# Tuning a nanobody against an EthD domain protein

The target is an EthD domain-containing protein from Actinomycetota, possibly a single domain of a longer chain.

Target sequence: MFKAVVLWERAPDADWYARHTELCKQVPGVTFRAGRILGSPAGKPDREQYAEFEFADRESFDRGMSSMEMGAAVEDGQTQGIPFHVYFVEVA

The binder, a nanobody, starts as: DVQLVESGGGLVQPGGSLRLSCAASESFFKLWSMAWYRQGPGEQRELVAVIRSNGRTDYADSVKGRFTISRDNAKNMVYLLMSNLRPEDTAVYYCNRLNSTPWGQGTQVTVSS

Predicted complex (target, then binder):
Amino acid sequence: MFKAVVLWERAPDADWYARHTELCKQVPGVTFRAGRILGSPAGKPDREQYAEFEFADRESFDRGMSSMEMGAAVEDGQTQGIPFHVYFVEVA
Amino acid sequence: DVQLVESGGGLVQPGGSLRLSCAASESFFKLWSMAWYRQGPGEQRELVAVIRSNGRTDYADSVKGRFTISRDNAKNMVYLLMSNLRPEDTAVYYCNRLNSTPWGQGTQVTVSS
């Protein structure tokens, strides 16, 4: 199982994020999930929104991450002016 | 972690030209809109130029017609060609993904006679 995990430094506007999520769900082979970060034992978290793009195998991950739909989702996310950070994960 | 390394700055006379380079070491570089920013002495960092993943470009009014942003996706490179430089272009120049953190050390451009 492979994922692109997205952590936003601040939570985007909820209505905008709902529309953004529709682009994310169009990525071929993806199971997309998102949620607000509720907190941290260390105090106020420096990340406020979580998202993940899940793929069943390496082939579907490479195809999804190379798709036009992923490009559109990334471009849409970059228009918000809120930094987000992406991690590529192989799940054991 | 993405590492972005700026280079190509220096001292140049007014009216001169410089080409800045930005090397990225990340997978899927072609997905990202990339940008150049600058910060002059005592000023806030300002957006200078954007190149989108589809190749579209946008410029701050202060540099339009003088600066050209470009990218080489095969080499994970972004460039800023600066022409007809003016003293007010003096700044540290930074490359980054559009609207992202953290910032690199940047490259100093000084325009002085």

Residues are numbered sequentially along each chain, without an antibody scheme. The target site spans helical residues from Phe61 to Thr79, a strand from Phe84 to Phe88, and loop residues including Glu9 and Gly81. All structures and outcomes here are computed, and none has been checked by experiment.

Each variant is compared with the baseline, the best design so far. Swapped residues always belong to the nanobody, and their partners to the target.

## 1. Ser33→Gln, Arg52→His, Ser53→Leu, Leu98→Ile

The backbone of Ser33 in CDR1 hydrogen-bonds to Gln78, which Leu98 in CDR3 leans against. Arg52 and Ser53 in CDR2 graze Glu75. Which direction does predicted binding move?

Sharply downward, with no reliable pose. The swaps may disturb the contacts around Gln78, but their effects cannot be separated.

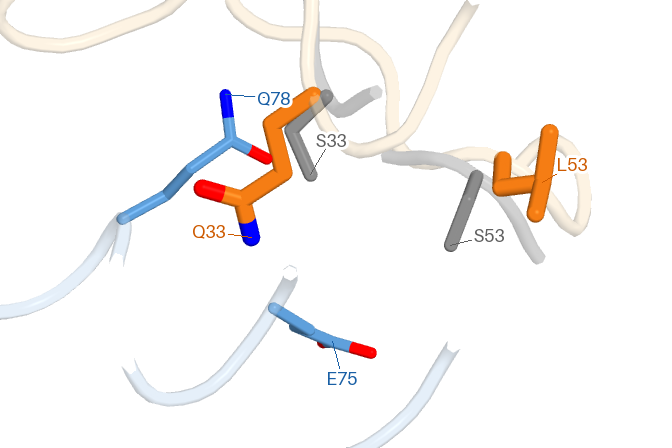
Ser53→Leu and Ser33→Gln overlaid on the baseline pose near Glu75 and Gln78, with old side chains gray, new ones orange and target residues blue. Only one of the repeated predictions is pictured each time, with dashes for its possible hydrogen bonds; only those that persist from model to model count as bonds in the text.

## 2. Asn99→Thr

Asn99 in CDR3 hydrogen-bonds to the backbone of Gln78 and rests on Gly81. Does threonine help or hurt the prediction?

It hurts badly, leaving the placement uncertain. Threonine's hydroxyl has less reach than asparagine's amide and probably cannot reproduce that bond.

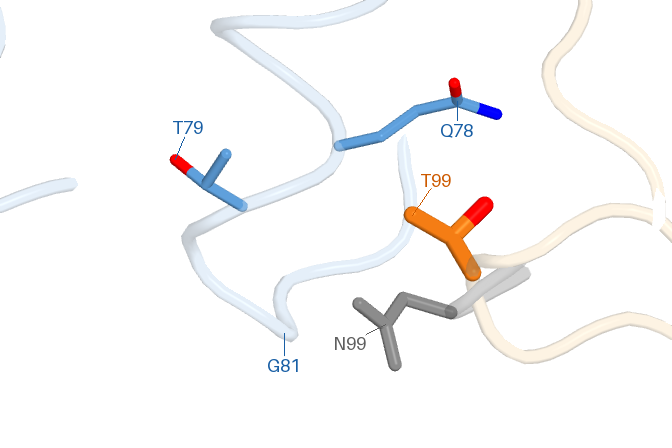
Asn99→Thr beside Gln78, Thr79 and Gly81.

## 3. Trp32→Phe, Asn54→Gly, Leu98→Asp, Asn99→Arg

Trp32 in CDR1 covers Val74, Gln78, Phe84 and Val86, while Asn54 in CDR2 has no lasting partner. Leu98 and Asn99 both meet Gln78. What do these swaps do to modelled binding?

They impair it severely, and no convincing complex forms. Replacing two Gln78 partners with charged residues is a plausible cause.

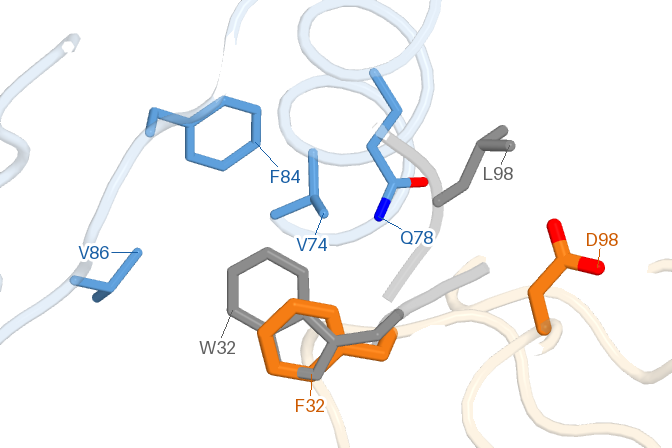
Trp32→Phe and Leu98→Asp near Val74, Gln78, Phe84 and Val86.

## 4. Arg52→Lys

Arg52 only brushes Glu75. Which way does predicted binding go with lysine?

Upward, and Lys52 joins the baseline. It keeps a positive charge near the acidic Glu75 but makes equally faint contact, so the contacts do not explain the gain.

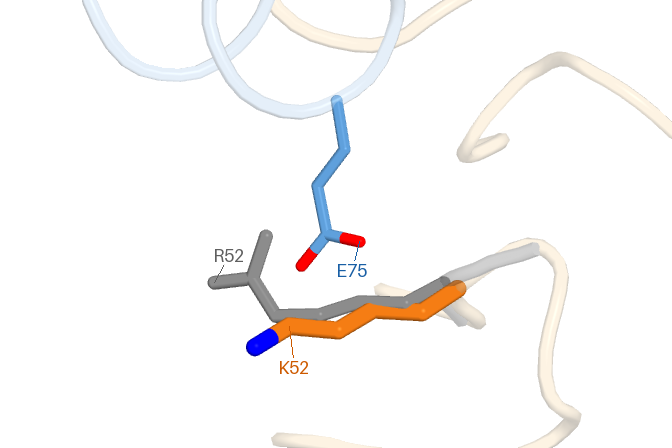
Arg52→Lys beside Glu75.

## 5. Ser27→Asp, Arg97→Phe, Leu98→Pro, Ser100→Ala

Ser27 in CDR1 lies against Phe88. The CDR3 contacts are light: Arg97 with Gln78, Phe84 and His85, Leu98 with Gln78, and Ser100 with Pro83 and Phe84. Is this set expected to help or hurt?

It hurts greatly, and the pose becomes unreliable. Proline may distort CDR3, and aspartate may suit the nonpolar Phe88 poorly.

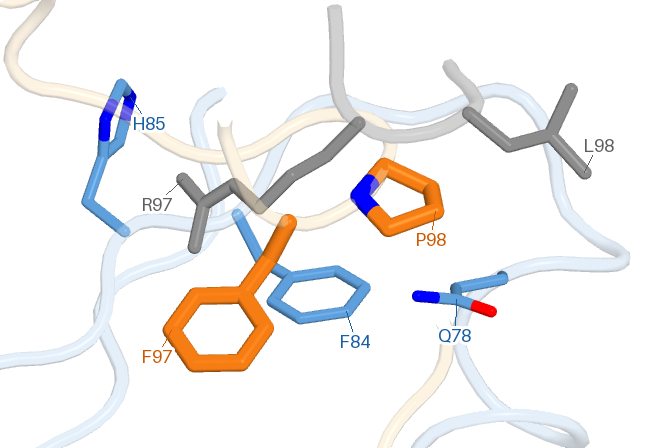
Leu98→Pro and Arg97→Phe near Gln78, Phe84 and His85.

## 6. Ser27→Arg, Phe28→Thr, Asn99→Tyr, Thr101→Val

Ser27 touches Phe88, and its neighbour Phe28 nestles among Phe61, Met65 and Phe88. In CDR3, Asn99 hydrogen-bonds to Gln78 and Thr101 to Glu9. How does predicted binding fare?

Far worse, with no dependable placement. The variant gives up an aromatic ring and two hydrogen-bonding side chains, and any of these losses could matter.

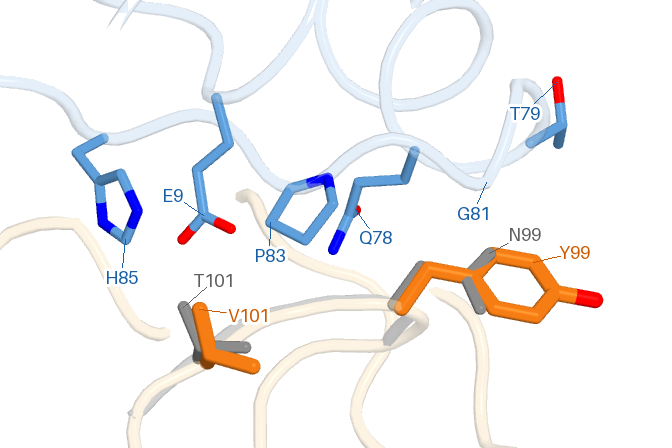
Asn99→Tyr and Thr101→Val overlaid on the baseline pose near Glu9, Gln78, Gly81 and Pro83.

## 7. Phe28→Tyr, Leu31→Ala, Ser33→Arg, Leu98→Asn

Phe28 sits against Phe61, Met65 and Phe88, and Leu31 in CDR1 against Met70. Ser33 bonds to Gln78, which Leu98 skims. Where does modelled binding move?

Steeply downward, without a trustworthy pose. Alanine may be too small to reach Met70, and arginine may crowd Gln78, though neither is tested alone.

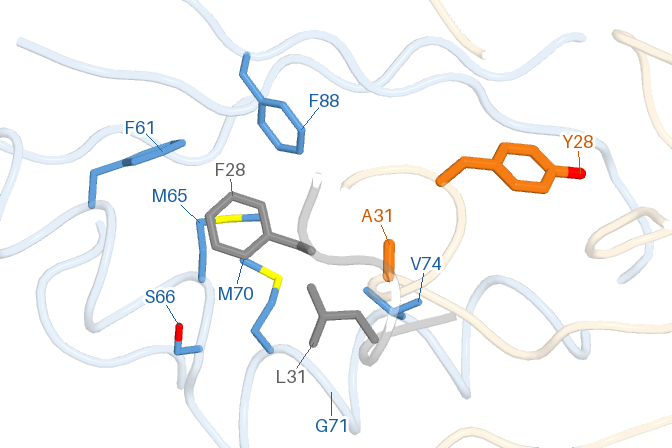
Leu31→Ala and Phe28→Tyr overlaid on the baseline pose near Phe61, Met65, Met70 and Phe88.

## 8. Phe28→Tyr

Phe28 fills the nonpolar patch of Phe61, Met65 and Phe88. Does adding a hydroxyl help or hurt predicted binding?

Neither, so Phe28 stays. Tyrosine keeps the packing and adds a hydrogen bond to Asp62, while Leu31 picks up Met65. The new bond may merely replace bonds to water.

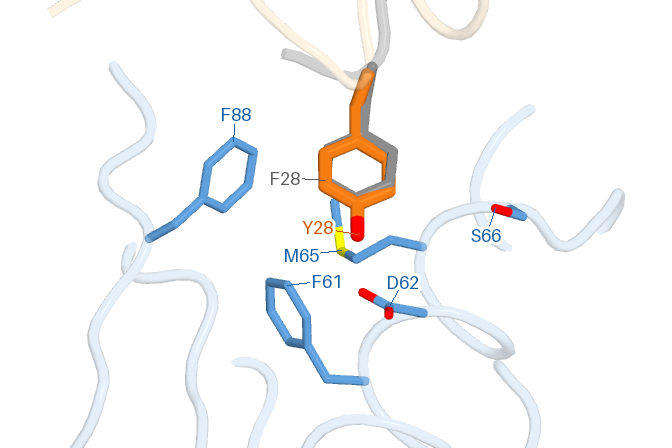
Phe28→Tyr among Phe61, Asp62, Met65 and Phe88.

## 9. Phe28→Glu, Leu31→Trp, Leu98→Thr, Thr101→His

Phe28 and Leu31 cover the nonpolar surface that includes Met65 and Met70. Leu98 grazes Gln78, and Thr101 bonds to Glu9. What is the computed effect on binding?

It is heavily impaired, and the nanobody finds no clear position. Burying glutamate among greasy side chains would be costly, and tryptophan may be too bulky.

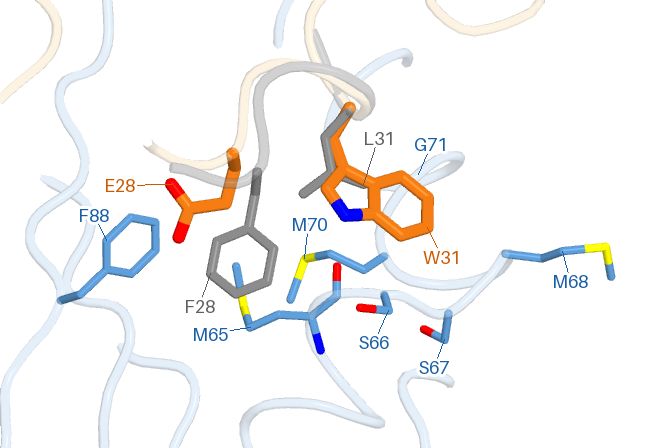
Leu31→Trp and Phe28→Glu overlaid on the baseline pose near Met65, Met70 and Phe88.

## 10. Ser33→Asp, Arg97→Ser, Leu98→Ile, Asn99→Phe

All four original residues meet Gln78, Ser33 and Asn99 through hydrogen bonds, Arg97 and Leu98 only lightly. Which direction does predicted binding take?

Far downward, with the pose in doubt. Phenylalanine cannot supply Asn99's hydrogen bond, and aspartate may be repelled by nearby Glu75.

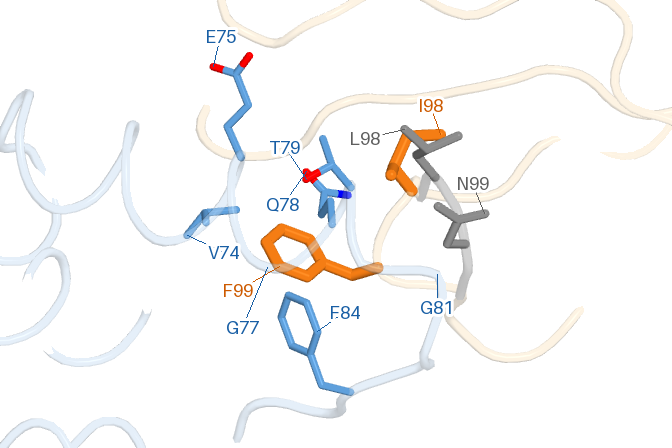
Asn99→Phe and Leu98→Ile overlaid on the baseline pose near Glu75, Gln78, Thr79 and Gly81.

## 11. Leu31→Met

Leu31 presses against Met70. Does methionine help or hurt modelled binding?

It hurts, and leucine stays. Met31 reaches Met65 and Val74 but lets go of Met70. Leucine's compact branch probably fits this spot better than a flexible chain does.

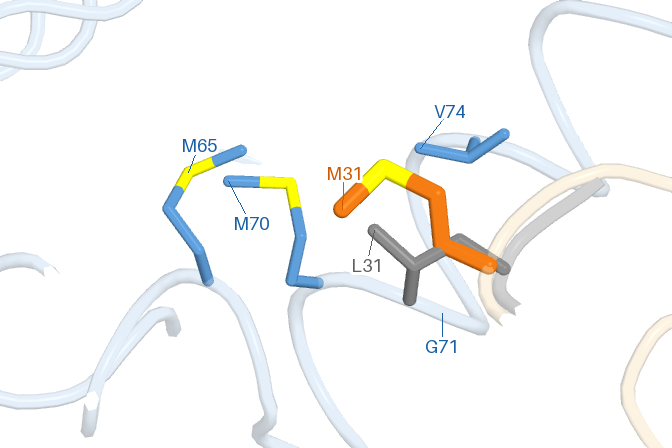
Leu31→Met among Met65, Met70 and Val74.

## 12. Ser33→Ile

Ser33 holds Gln78 through a backbone hydrogen bond. What does isoleucine do to predicted binding?

It improves it, and Ile33 enters the baseline. The bond survives, the side chain settles against Glu75 and Gln78, and Leu31 gains Met65. Both polar partners have nonpolar stems, which isoleucine likely covers better than serine.

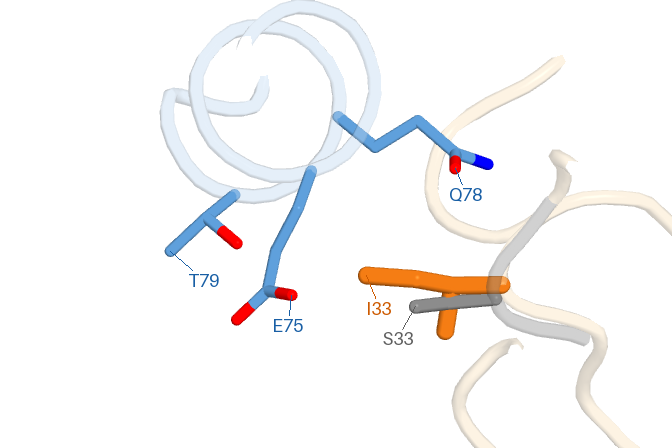
Ser33→Ile beside Glu75, Gln78 and Thr79.

## 13. Trp32→Phe

In this baseline Trp32 lies on Val74, Phe84 and Val86. Which way does computed binding move with a smaller ring?

Nowhere; it stays about flat, and Trp32 remains. Phenylalanine keeps Val74 and trades Phe84 and Val86 for Gln78. Either ring appears to give adequate cover.

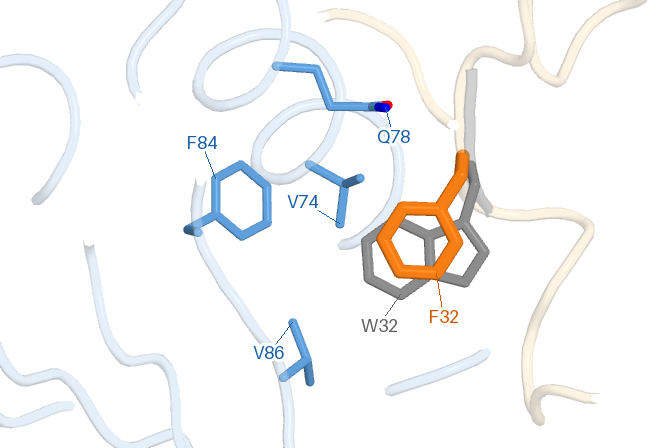
Trp32→Phe among Val74, Gln78, Phe84 and Val86.

## 14. Leu31→Ala, Arg97→Leu, Leu98→Asn, Asn99→Gln

Leu31 contacts Met65 and Met70, and Arg97 brushes Gln78 and the strand from Phe84 to Val86. Leu98's backbone now hydrogen-bonds to Gln78, as does Asn99. Do these swaps help or hurt the prediction?

They hurt considerably, and no credible pose emerges. Alanine likely leaves a gap by the methionines, while glutamine's extra carbon may misplace the amide.

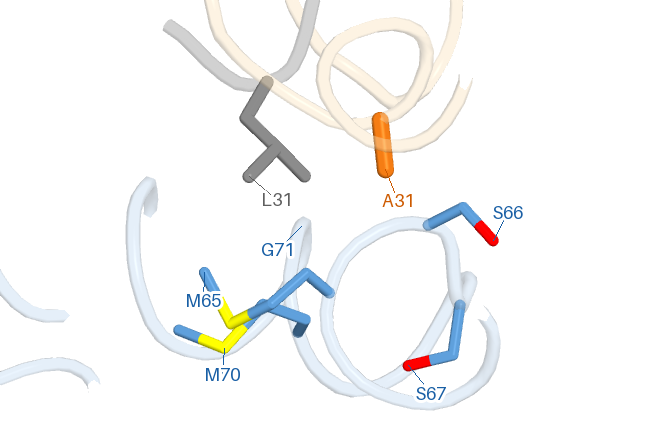
Leu31→Ala near Met65, Ser66 and Met70.

## 15. Phe28→Tyr

With Ile33 in place, Phe28 still contacts Phe61, Met65 and Phe88. How does tyrosine affect predicted binding now?

It has no real effect, and the baseline stands. Tyr28 again keeps all three partners and bonds to Asp62, suggesting that the ring matters more than the hydroxyl.

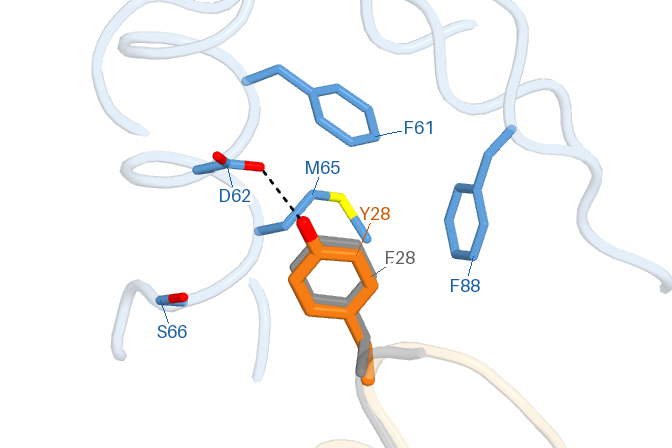
Phe28→Tyr near Phe61, Asp62, Met65 and Phe88.

## 16. Leu98→Ile

Leu98 hydrogen-bonds to Gln78 through its backbone. Where does modelled binding go with its isomer?

Sharply downward. Ile98 leans on Gln78 and Thr79, and Trp32 gains Gln78, but the hydrogen bond disappears. Branching next to the backbone may shift CDR3, which could also have contributed in variants 1 and 10.

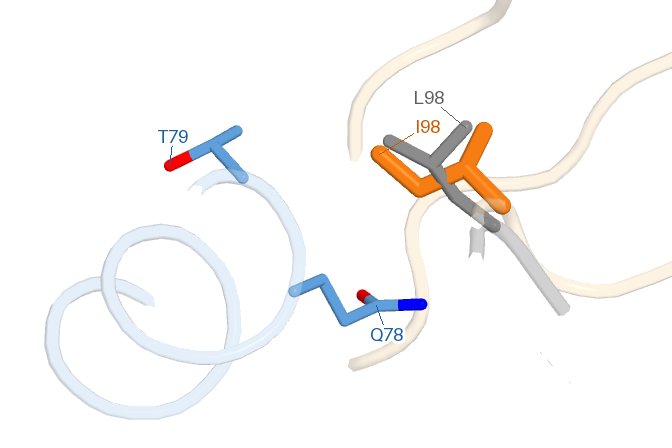
Leu98→Ile beside Gln78 and Thr79.

## 17. Trp32→Phe, Ile33→Leu, Lys52→Arg, Asn54→Ser

Trp32 covers Val74, Phe84 and Val86. Ile33 touches Glu75 and Gln78 and bonds to the latter. Lys52 now forms a salt bridge with Glu75, and Asn54 has no regular partner. Is this set predicted to help or hurt?

It helps, and all four swaps enter the baseline. Phe32 contacts Val74, Gln78 and Val86, Leu33 and Arg52 preserve their predecessors' interactions, and Ser54 remains free. The fit may be subtly better, but the contacts reveal no clear cause and no single swap can take the credit.

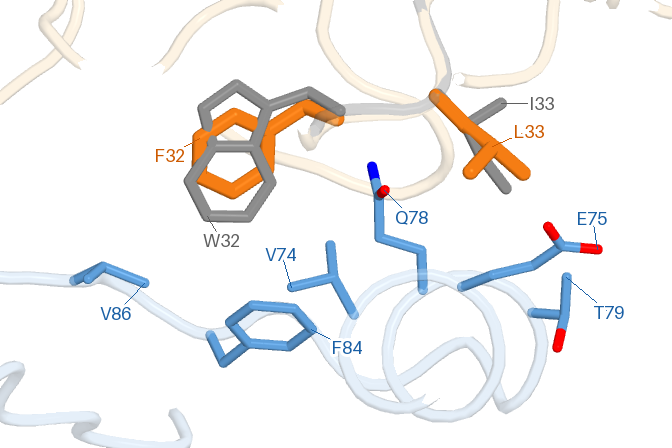
Trp32→Phe and Ile33→Leu near Val74, Glu75, Gln78 and Val86.

## 18. Leu33→Asn, Ser53→Asp, Arg97→Tyr, Thr101→Ile

Leu33 lies on Glu75 and Gln78 and bonds to Gln78. Ser53 grazes Glu75, Arg97 skims Gln78, Phe84 and His85, and Thr101 bonds to Glu9. What happens to predicted binding?

It is badly impaired, with no reliable pose. Asparagine may weaken the packing, aspartate may repel Glu75, and isoleucine has no hydroxyl for Glu9.

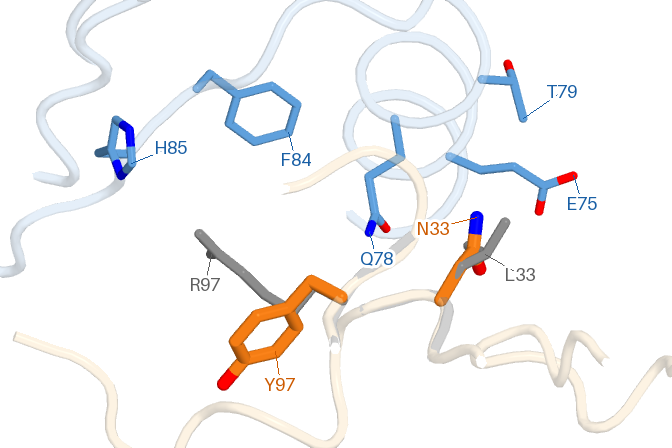
Leu33→Asn and Arg97→Tyr overlaid on the baseline pose near Glu75, Gln78, Phe84 and His85.

## The best design and what the target wants

Variant 17 is the best overall, differing from the start by Trp32→Phe, Ser33→Leu and Asn54→Ser. Its predicted binding is far better, though confidence in the modelled interface is only moderate.

Final sequence: DVQLVESGGGLVQPGGSLRLSCAASESFFKLFLMAWYRQGPGEQRELVAVIRSSGRTDYADSVKGRFTISRDNAKNMVYLLMSNLRPEDTAVYYCNRLNSTPWGQGTQVTVSS

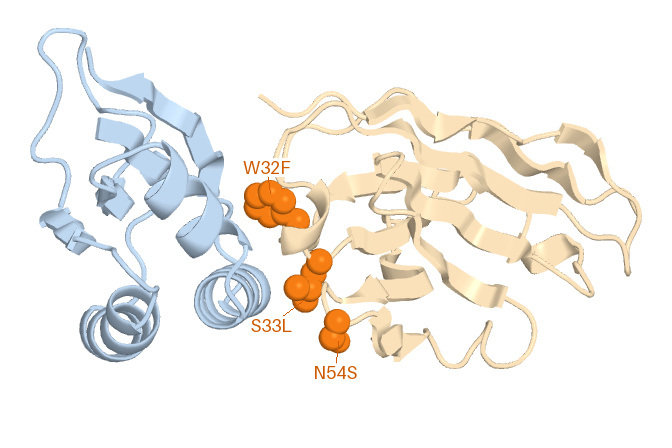
The final complex, with the target pale blue, the nanobody pale orange and side chains that differ from the start as orange spheres.

The predictions favor a nonpolar CDR1: an aromatic ring at 28 against the target's Phe61, Met65 and Phe88, leucine at 31 against Met65 and Met70, and either tested ring at 32 against Val74 and its neighbours. Position 33 does best with isoleucine or leucine covering Glu75 and Gln78.

The target's Gln78 is the polar hub, bonded by the nanobody's Asn99 and the backbones of residues 33 and 98. The favored design also pairs a positive residue at 52 with Glu75, Thr101 with Glu9, Ser27 with Phe88 and framework Asp1 with His85.

The predictions argue against methionine at 31, isoleucine at 98 and threonine at 99, each harmful alone. Every variant that alters Leu98 or Asn99 fares far worse, so these are the positions they most favor leaving untouched.